Researcher: The target is an MqsA family antitoxin from a type II toxin-antitoxin system in Bacillota, possibly just one domain. Its site combines strands with a helix, and the binder is a nanobody.

Target: MACFYCKGDIVPSTTVYTVQIDNAVIVIKNVPCEECEQCGKIEITHEVMKKIDHIINVAKQLMQEVAVIDYKLSA

Starting nanobody: QVQLVESGGGSVQAGGSLRLSCAASGYTLSDATIGWFRQAPGKEREGVAALIPLLNITYYADSVKGRFTVSLDNAKNTVYLQMNSLKPEDTALYYCAANEYNGYGLLSPSEYDYWGQGTQVTVSA

The two are predicted to dock like this:
């Protein structure tokens, strides 16, 4: 699919997804995404977002102030 | 006090396009999580699109992916929803919503504190 904004090519990429909840910071590395190589817009798919939400829920239960989590290594 | 005001709704034939706007006051959208939601008569409110400006990340419901695009104009503190290839099934009252950035539940209405009044979109066959 071409980027609707700039008509650049959409390519697979990875990004860092940062979450801030209740004074905690959760950093999720290596998140799969679709990126426009021309304008840099990033889109995350529904399936990836579902896993991100799961990772966040687990991290919240651990009550950590800072967590750095690798998307690829998480179940 | 925070206000979100939607505009740009209207009637259009199937295949047409509309652009919705959501202007914010009392709240800086570039620091927020922003969502677009819709509710058709007799149905629950559903998430359509979300934007995290700080991360330059967008997220779309599967039903609108490839047809709708969300964007933010920082200077005007206004978020837009560009709707292309509209279908009768897109007929609904459209809301913009915002919350302090947290990155969780982007298409979950319960995660958003601030809501607009909604703007009607009607797509005729």
């Amino acid at each position: 699919m071409a980027c609707f904004y700039c008509k650049g090519d959409i390519v697979p990429s990875t990004t860092v997804y940062t979450v801030q909840i209740d004074n905690a910071v959760i950093v999720i590395k290596n998140v799969p995404c679709e990126e426009c190589e021309q304008c840099g817009k990033i889109e995350i798919t529904h399936e990836v977002m579902k896993k991100i939400d799961h990772i966040i829920n687990v991290a919240k239960q651990l009550m950590q102030e800072v967590a750095v989590i690798d998307y690829k290594l998480s179940a | 006090q925070v206000q979100l005001v939607e505009s740009g709704g209207g009637s259009v034939q199937a295949g047409g396009s509309l652009r919705l706007s959501c202007a914010a006051s009392g709240y800086t959208l570039s620091d927020a999580t922003i969502g677009w939601f819709r509710q058709a008569p007799g149905k629950e409110r559903e998430g359509v699109a979300a934007l995290i400006p700080l991360l330059n990340i967008t997220y779309y419901a599967d039903s609108v992916k490839g047809r709708f695009t969300v964007s933010l104009d920082n200077a005007k503190n206004t978020v837009y929803l560009q709707m292309n290839s509209l279908k009768p099934e897109d007929t609904a009252l459209y809301y913009c919503a915002a919350n302090e950035y947290n990155g969780y539940g982007l298409l979950s209405p319960s995660e958003y504190d601030y809501w607009g009044q909604g703007t009607q979109v009607t797509v005729s066959a």

How do they meet?

Modeller: Numbering each chain sequentially, the binder's CDR2 pairs with the target strand around Ile42, while CDR3 runs along Tyr17 to Gln20 and reaches the helix bearing Asp53. All structures and outcomes here come from computation, with nothing measured experimentally.

Researcher: What does serine in place of Gly105 do in the binder's CDR3?

Modeller: That design ranks lower than the start. Glycine only grazes the target's Asp53, and serine yields no reliable pose, so the cause is unclear.

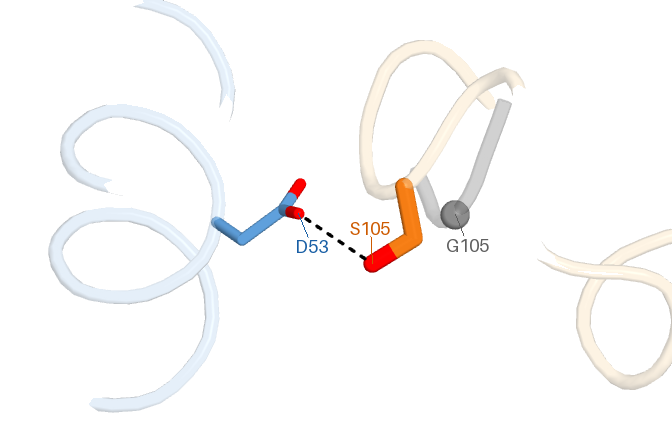
Serine in place of Gly105 near Asp53, with the old side chain gray, the new orange and target residues blue. These views use one predicted model apiece and draw its polar contacts as dashes; a bond that most other predictions lack is treated as absent in the text.

Researcher: And arginine in place of Tyr59, in CDR2?

Modeller: It ranks about level, so the start remains the current lead. Tyrosine rests against the target's Thr45, His46 and Met49 and hydrogen-bonds to His46. With arginine the nanobody sits differently, and this residue merely brushes Gln20 and Asp22.

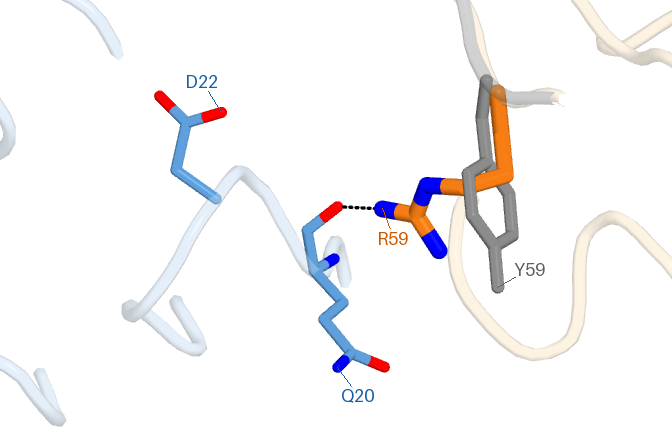
Arginine in place of Tyr59 near target Gln20 and Asp22, with the old binder laid onto the new pose.

Researcher: What about serine in place of Tyr101, in CDR3?

Modeller: The ranking hardly moves, and tyrosine stays. Its packing and hydrogen bond at the target's Thr18 give way to faint contact with Gln20. The binder's Gly105 gains a backbone hydrogen bond to Asp53, perhaps compensating.

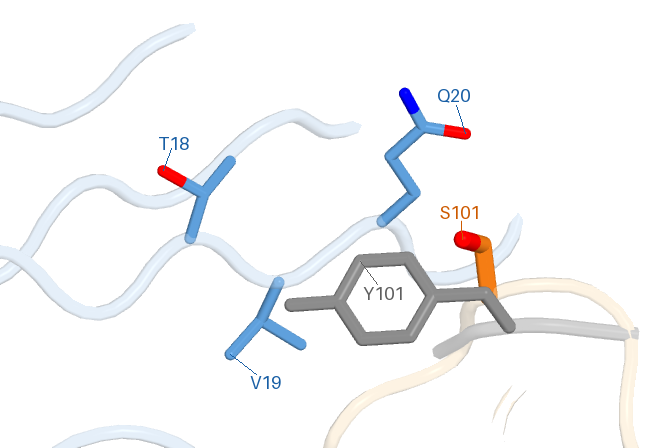
Serine in place of Tyr101, with target Thr18, Val19 and Gln20.

Researcher: How does valine in place of Thr58 fare in CDR2?

Modeller: It ranks higher and becomes the current lead. Both residues pair backbone to backbone with the target's Ile42 and Ile44. Valine gives up threonine's extra hydrogen bond to Ile42 but packs against Lys41 and Glu43, plausibly using their nonpolar stems.

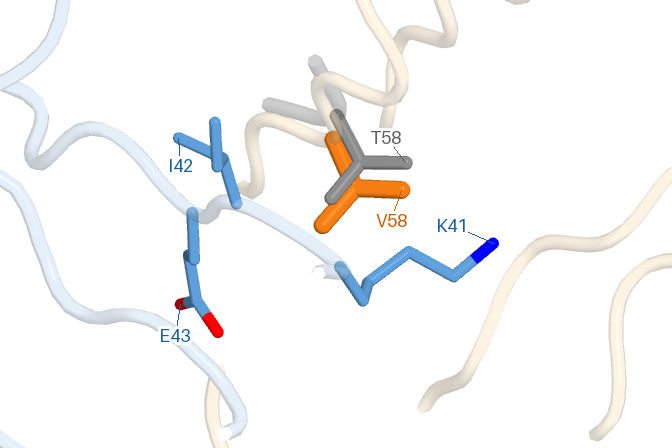
Valine in place of Thr58, with target Lys41, Ile42 and Glu43.

Researcher: And valine in place of Gly103, in CDR3?

Modeller: This design ranks far lower than the current lead. Glycine's backbone hydrogen-bonds to the target's Tyr17, whereas the variant has no dependable pose. A branched side chain may crowd the loop or restrict its shape.

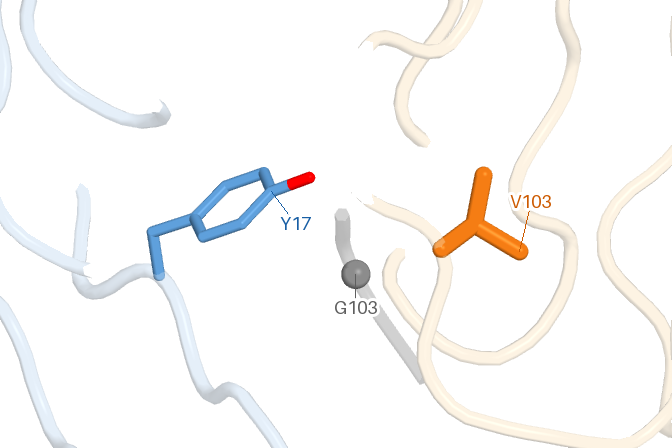
Valine in place of Gly103 near target Tyr17, laid onto the earlier pose.

Researcher: Suppose the binder takes valine in place of Leu55 and lysine in place of Tyr104.

Modeller: Together they rank lower and are dropped. Leu55, in CDR2, skims the target's Thr18 and Ile42. Tyr104, in CDR3, lies against Ile21, Asp53, Ile56 and Asn57, hydrogen-bonding to the last. The new pose is uncertain, and neither edit can be singled out.

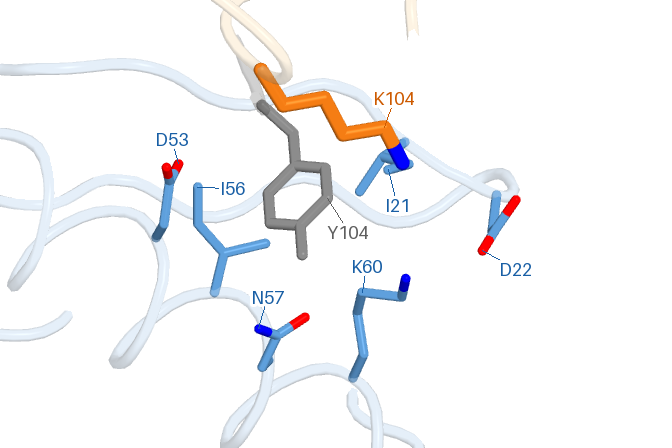
Lysine in place of Tyr104, laid onto the earlier pose, with target Ile21, Asp53, Ile56, Asn57 and Lys60.

Researcher: What about glutamate in place of Tyr104 alone?

Modeller: It ties, roughly, with the current lead, which keeps tyrosine. Glutamate retains packing on the target's Ile56 and forms a salt bridge with Lys60. That charge pairing may offset the ring's lost contacts.

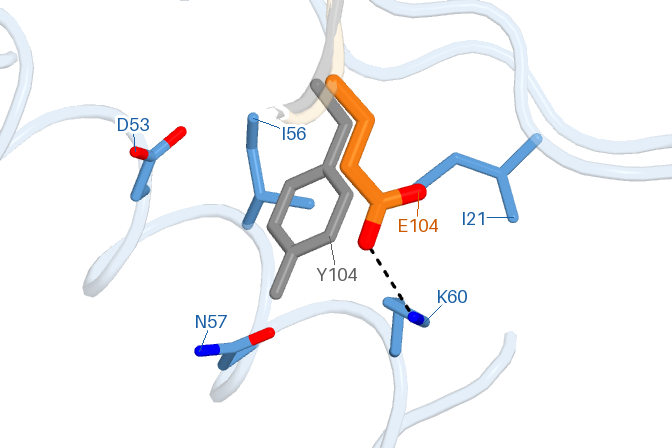
Glutamate in place of Tyr104, with target Ile21, Asp53, Ile56, Asn57 and Lys60.

Researcher: And glutamine in place of Leu55?

Modeller: The design ranks higher and takes over as the current lead. Where leucine makes only glancing contact, glutamine packs against the target's Thr18 and hydrogen-bonds to its backbone. An amide probably suits this strand edge, since leucine's side chain cannot form such bonds.

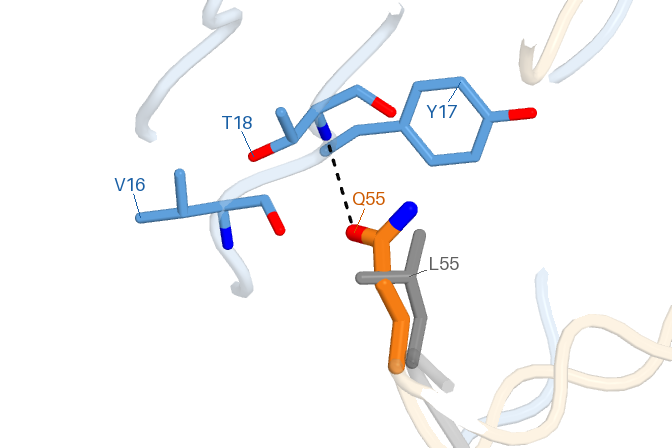
Glutamine in place of Leu55, with target Val16, Tyr17 and Thr18.

Researcher: What happens with glutamine in place of Gly105?

Modeller: This ranks higher too and is carried forward. In the current lead, glycine already has a backbone hydrogen bond to the target's Asp53. Glutamine keeps it, while the binder's Tyr104 loses touch with Asn57. The contacts explain neither the gain nor the contrast with serine.

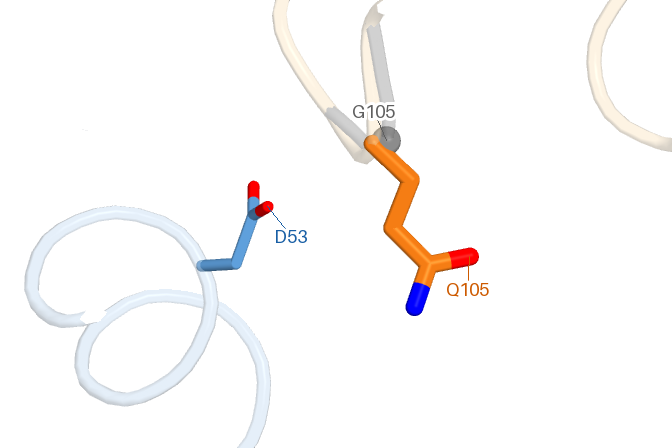
Glutamine in place of Gly105, with target Asp53.

Researcher: How about methionine in place of Val58?

Modeller: It ranks lower, so valine stays. Strand pairing and packing on the target's Lys41 survive, but Glu43 contact goes, as do the binder's Asn56 hydrogen bonds to Cys39 and Lys41. A long, flexible side chain may fit less neatly here.

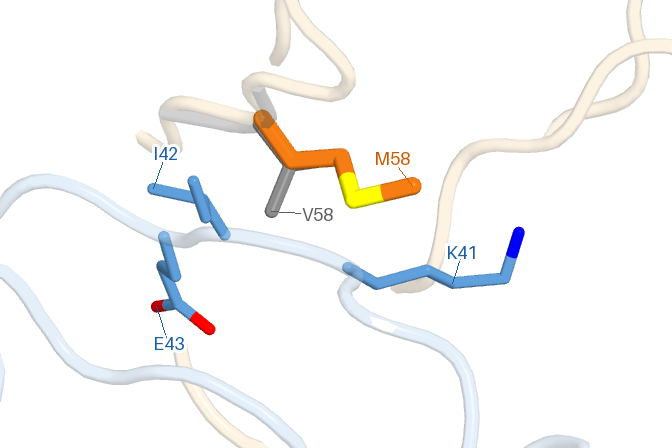
Methionine in place of Val58, with target Lys41, Ile42 and Glu43.

Researcher: What does valine in place of Gly103 do in the current lead?

Modeller: Again it ranks far lower. The backbone bond to the target's Tyr17 disappears, and valine scarcely reaches Tyr17 or Val19. The binder's Asn102 gains contacts with Thr18 and Val19 while Asn56 loses its bond to Cys39, suggesting a shifted fit.

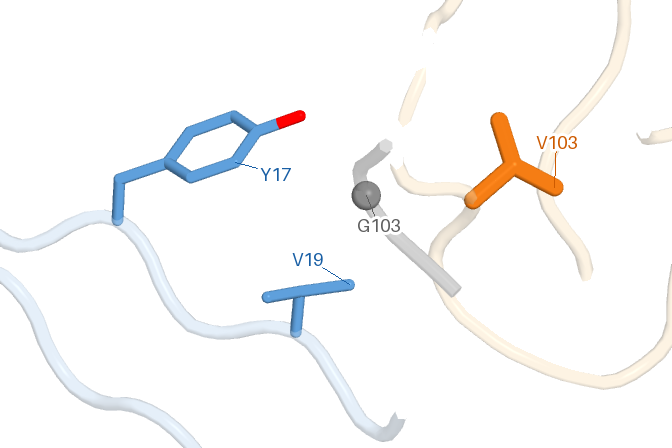
Valine in place of Gly103, with target Tyr17 and Val19.

Researcher: And going back to threonine in place of Val58?

Modeller: The rank is much the same, and valine is retained. Threonine regains its extra bond to the target's Ile42 but loses packing on Lys41 and Glu43, and the binder's Asn56 loses its bonds to Cys39 and Lys41. Valine's earlier advantage seems to depend on the surrounding sequence.

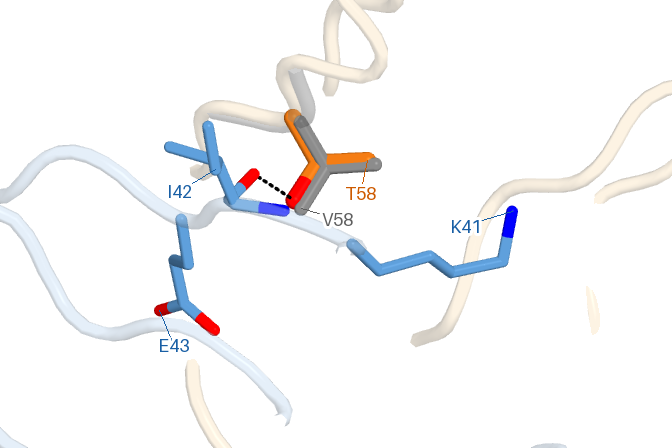
Threonine in place of Val58, with target Lys41, Ile42 and Glu43.

Researcher: What about proline in place of Val58?

Modeller: Proline ranks far lower and is discarded. No trustworthy pose emerges. It lacks the backbone amide hydrogen used in strand pairing, so it probably disrupts the link valine makes with the target's Ile42 and Ile44.

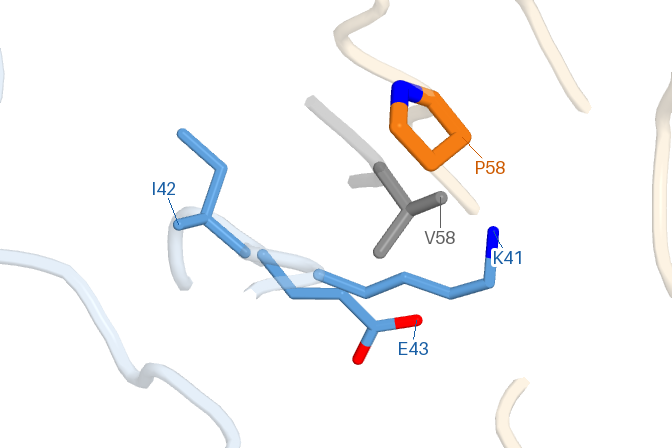
Proline in place of Val58, with target Lys41, Ile42 and Glu43.

Researcher: Take valine in place of Gly103 together with tryptophan in place of Tyr104.

Modeller: The pair ranks far lower than the current lead. Tryptophan loses the target's Asp53, keeps Ile21 and Ile56, and adds Val19, Asn57 and Lys60. Valine keeps the Tyr17 bond this time, so losing that bond cannot be the whole explanation. Valine alone does similar damage, leaving tryptophan's own effect unknown.

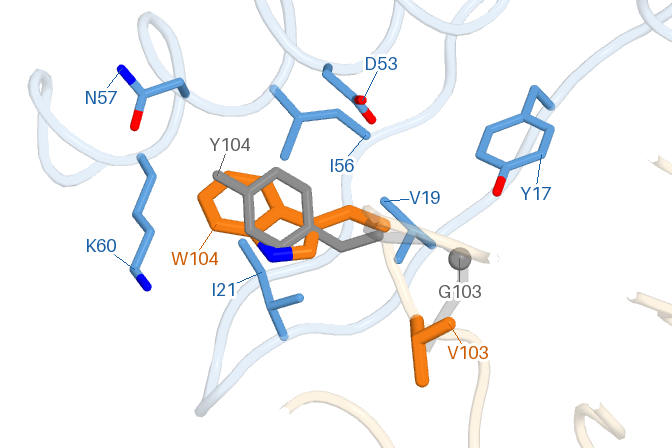
Valine in place of Gly103 and tryptophan in place of Tyr104, with target Tyr17, Val19, Ile21, Ile56, Asn57 and Lys60.

Researcher: And leucine in place of Ile52, in CDR2, with serine in place of Asn102, in CDR3?

Modeller: That design ranks higher, and both edits join the current lead. Position 52 still packs on the target's Tyr17, and position 102 still pairs with Gln20's backbone. The binder's Tyr101 gains packing on Thr18, which may help, but neither edit can take sole credit.

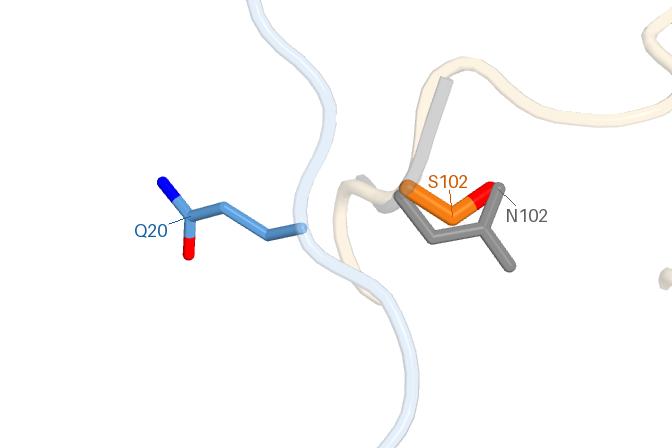
Serine in place of Asn102, with target Gln20.

Researcher: How does isoleucine in place of Leu106 fare in CDR3?

Modeller: It ranks lower, and leucine remains. Both pack against the target's Met49, so the contacts leave the drop unexplained.

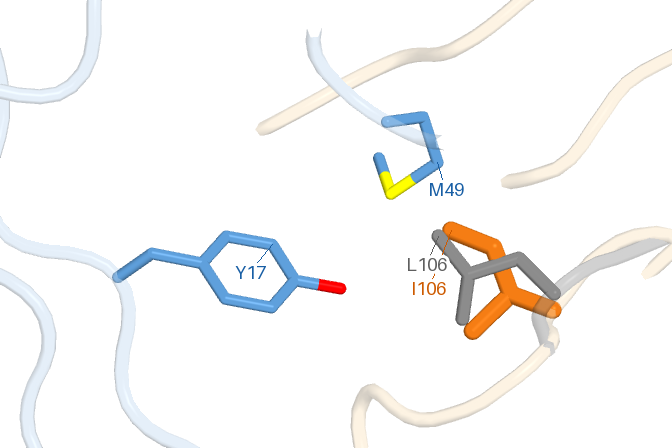
Isoleucine in place of Leu106, with target Tyr17 and Met49.

Researcher: And valine in place of Ser102?

Modeller: This ranks far lower, so serine stays. Pairing with the target's Gln20 holds, and the binder's Tyr104 gains contacts with Val19 and Asn57. However, Tyr101 loses its hold on Thr18, and Gln105 its bond to Asp53. Branching next to the backbone, absent in serine and asparagine, may distort the loop.

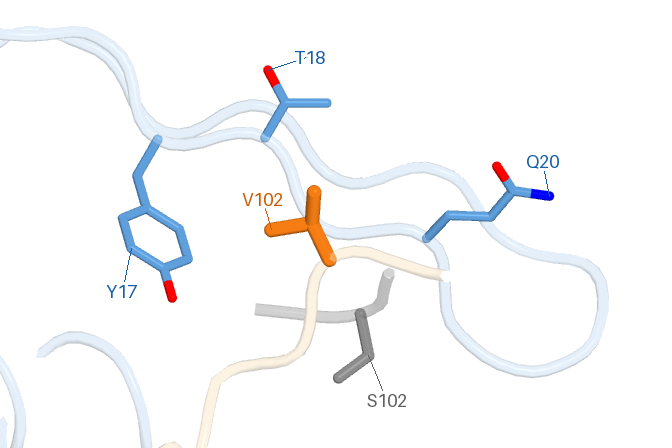
Valine in place of Ser102, with target Tyr17, Thr18 and Gln20.

Researcher: What about valine in place of Tyr59?

Modeller: Its rank is essentially unchanged, and tyrosine is kept. Valine touches only the target's Met49, and the binder's Asp62 also loses contact with His46. The His46 contacts therefore look dispensable.

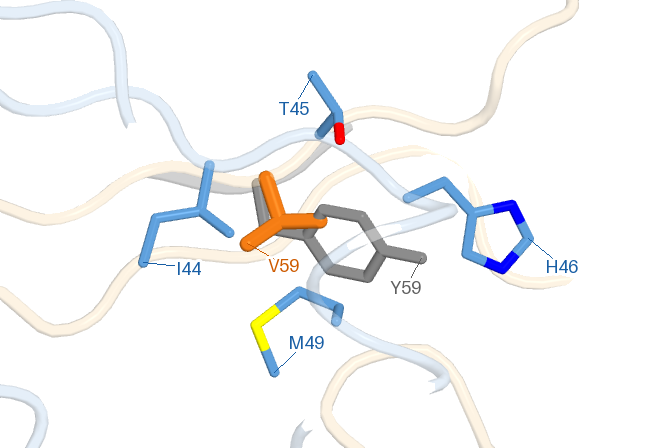
Valine in place of Tyr59, with target Ile44, Thr45, His46 and Met49.

Researcher: Which design is best overall?

Modeller: The one carrying Leu52, Gln55, Val58, Ser102 and Gln105. It ranks far higher than the start, with a confidently predicted interface.

Final nanobody: QVQLVESGGGSVQAGGSLRLSCAASGYTLSDATIGWFRQAPGKEREGVAALLPLQNIVYYADSVKGRFTVSLDNAKNTVYLQMNSLKPEDTALYYCAANEYSGYQLLSPSEYDYWGQGTQVTVSA

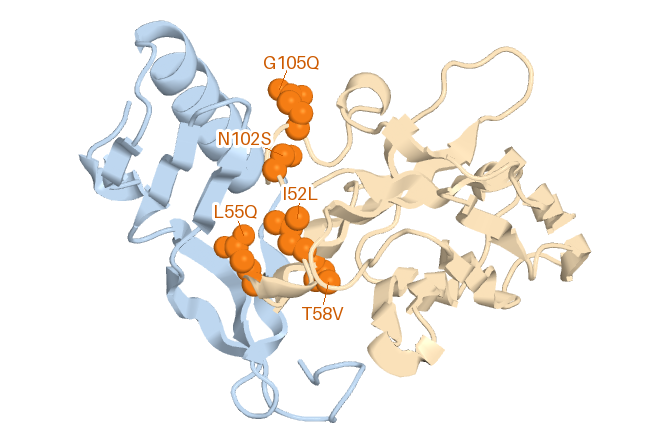
The final complex, with the target pale blue, the binder pale orange and side chains differing from the start as orange spheres.

Researcher: So what does this target want from a binder?

Modeller: The predictions favor backbone pairing along two target strands. Binder residues Asn56 and Val58 pair with the strand bearing Ile42 and Ile44, with position 58 suited to compact, branched valine or threonine. Along target Tyr17 to Gln20, they favor glutamine at binder position 55, glycine at 103 and a small polar residue at 102, with Leu52 and Ile57 supplying nonpolar packing on Tyr17.

Against the target's helix, they favor the binder's Gln105 and Leu106, with either tyrosine or glutamate at 104. Positions 59 and 101 appear more forgiving. The models disfavor proline or methionine at 58, valine at 102 or 103, isoleucine at 106 and, less certainly, serine at 105.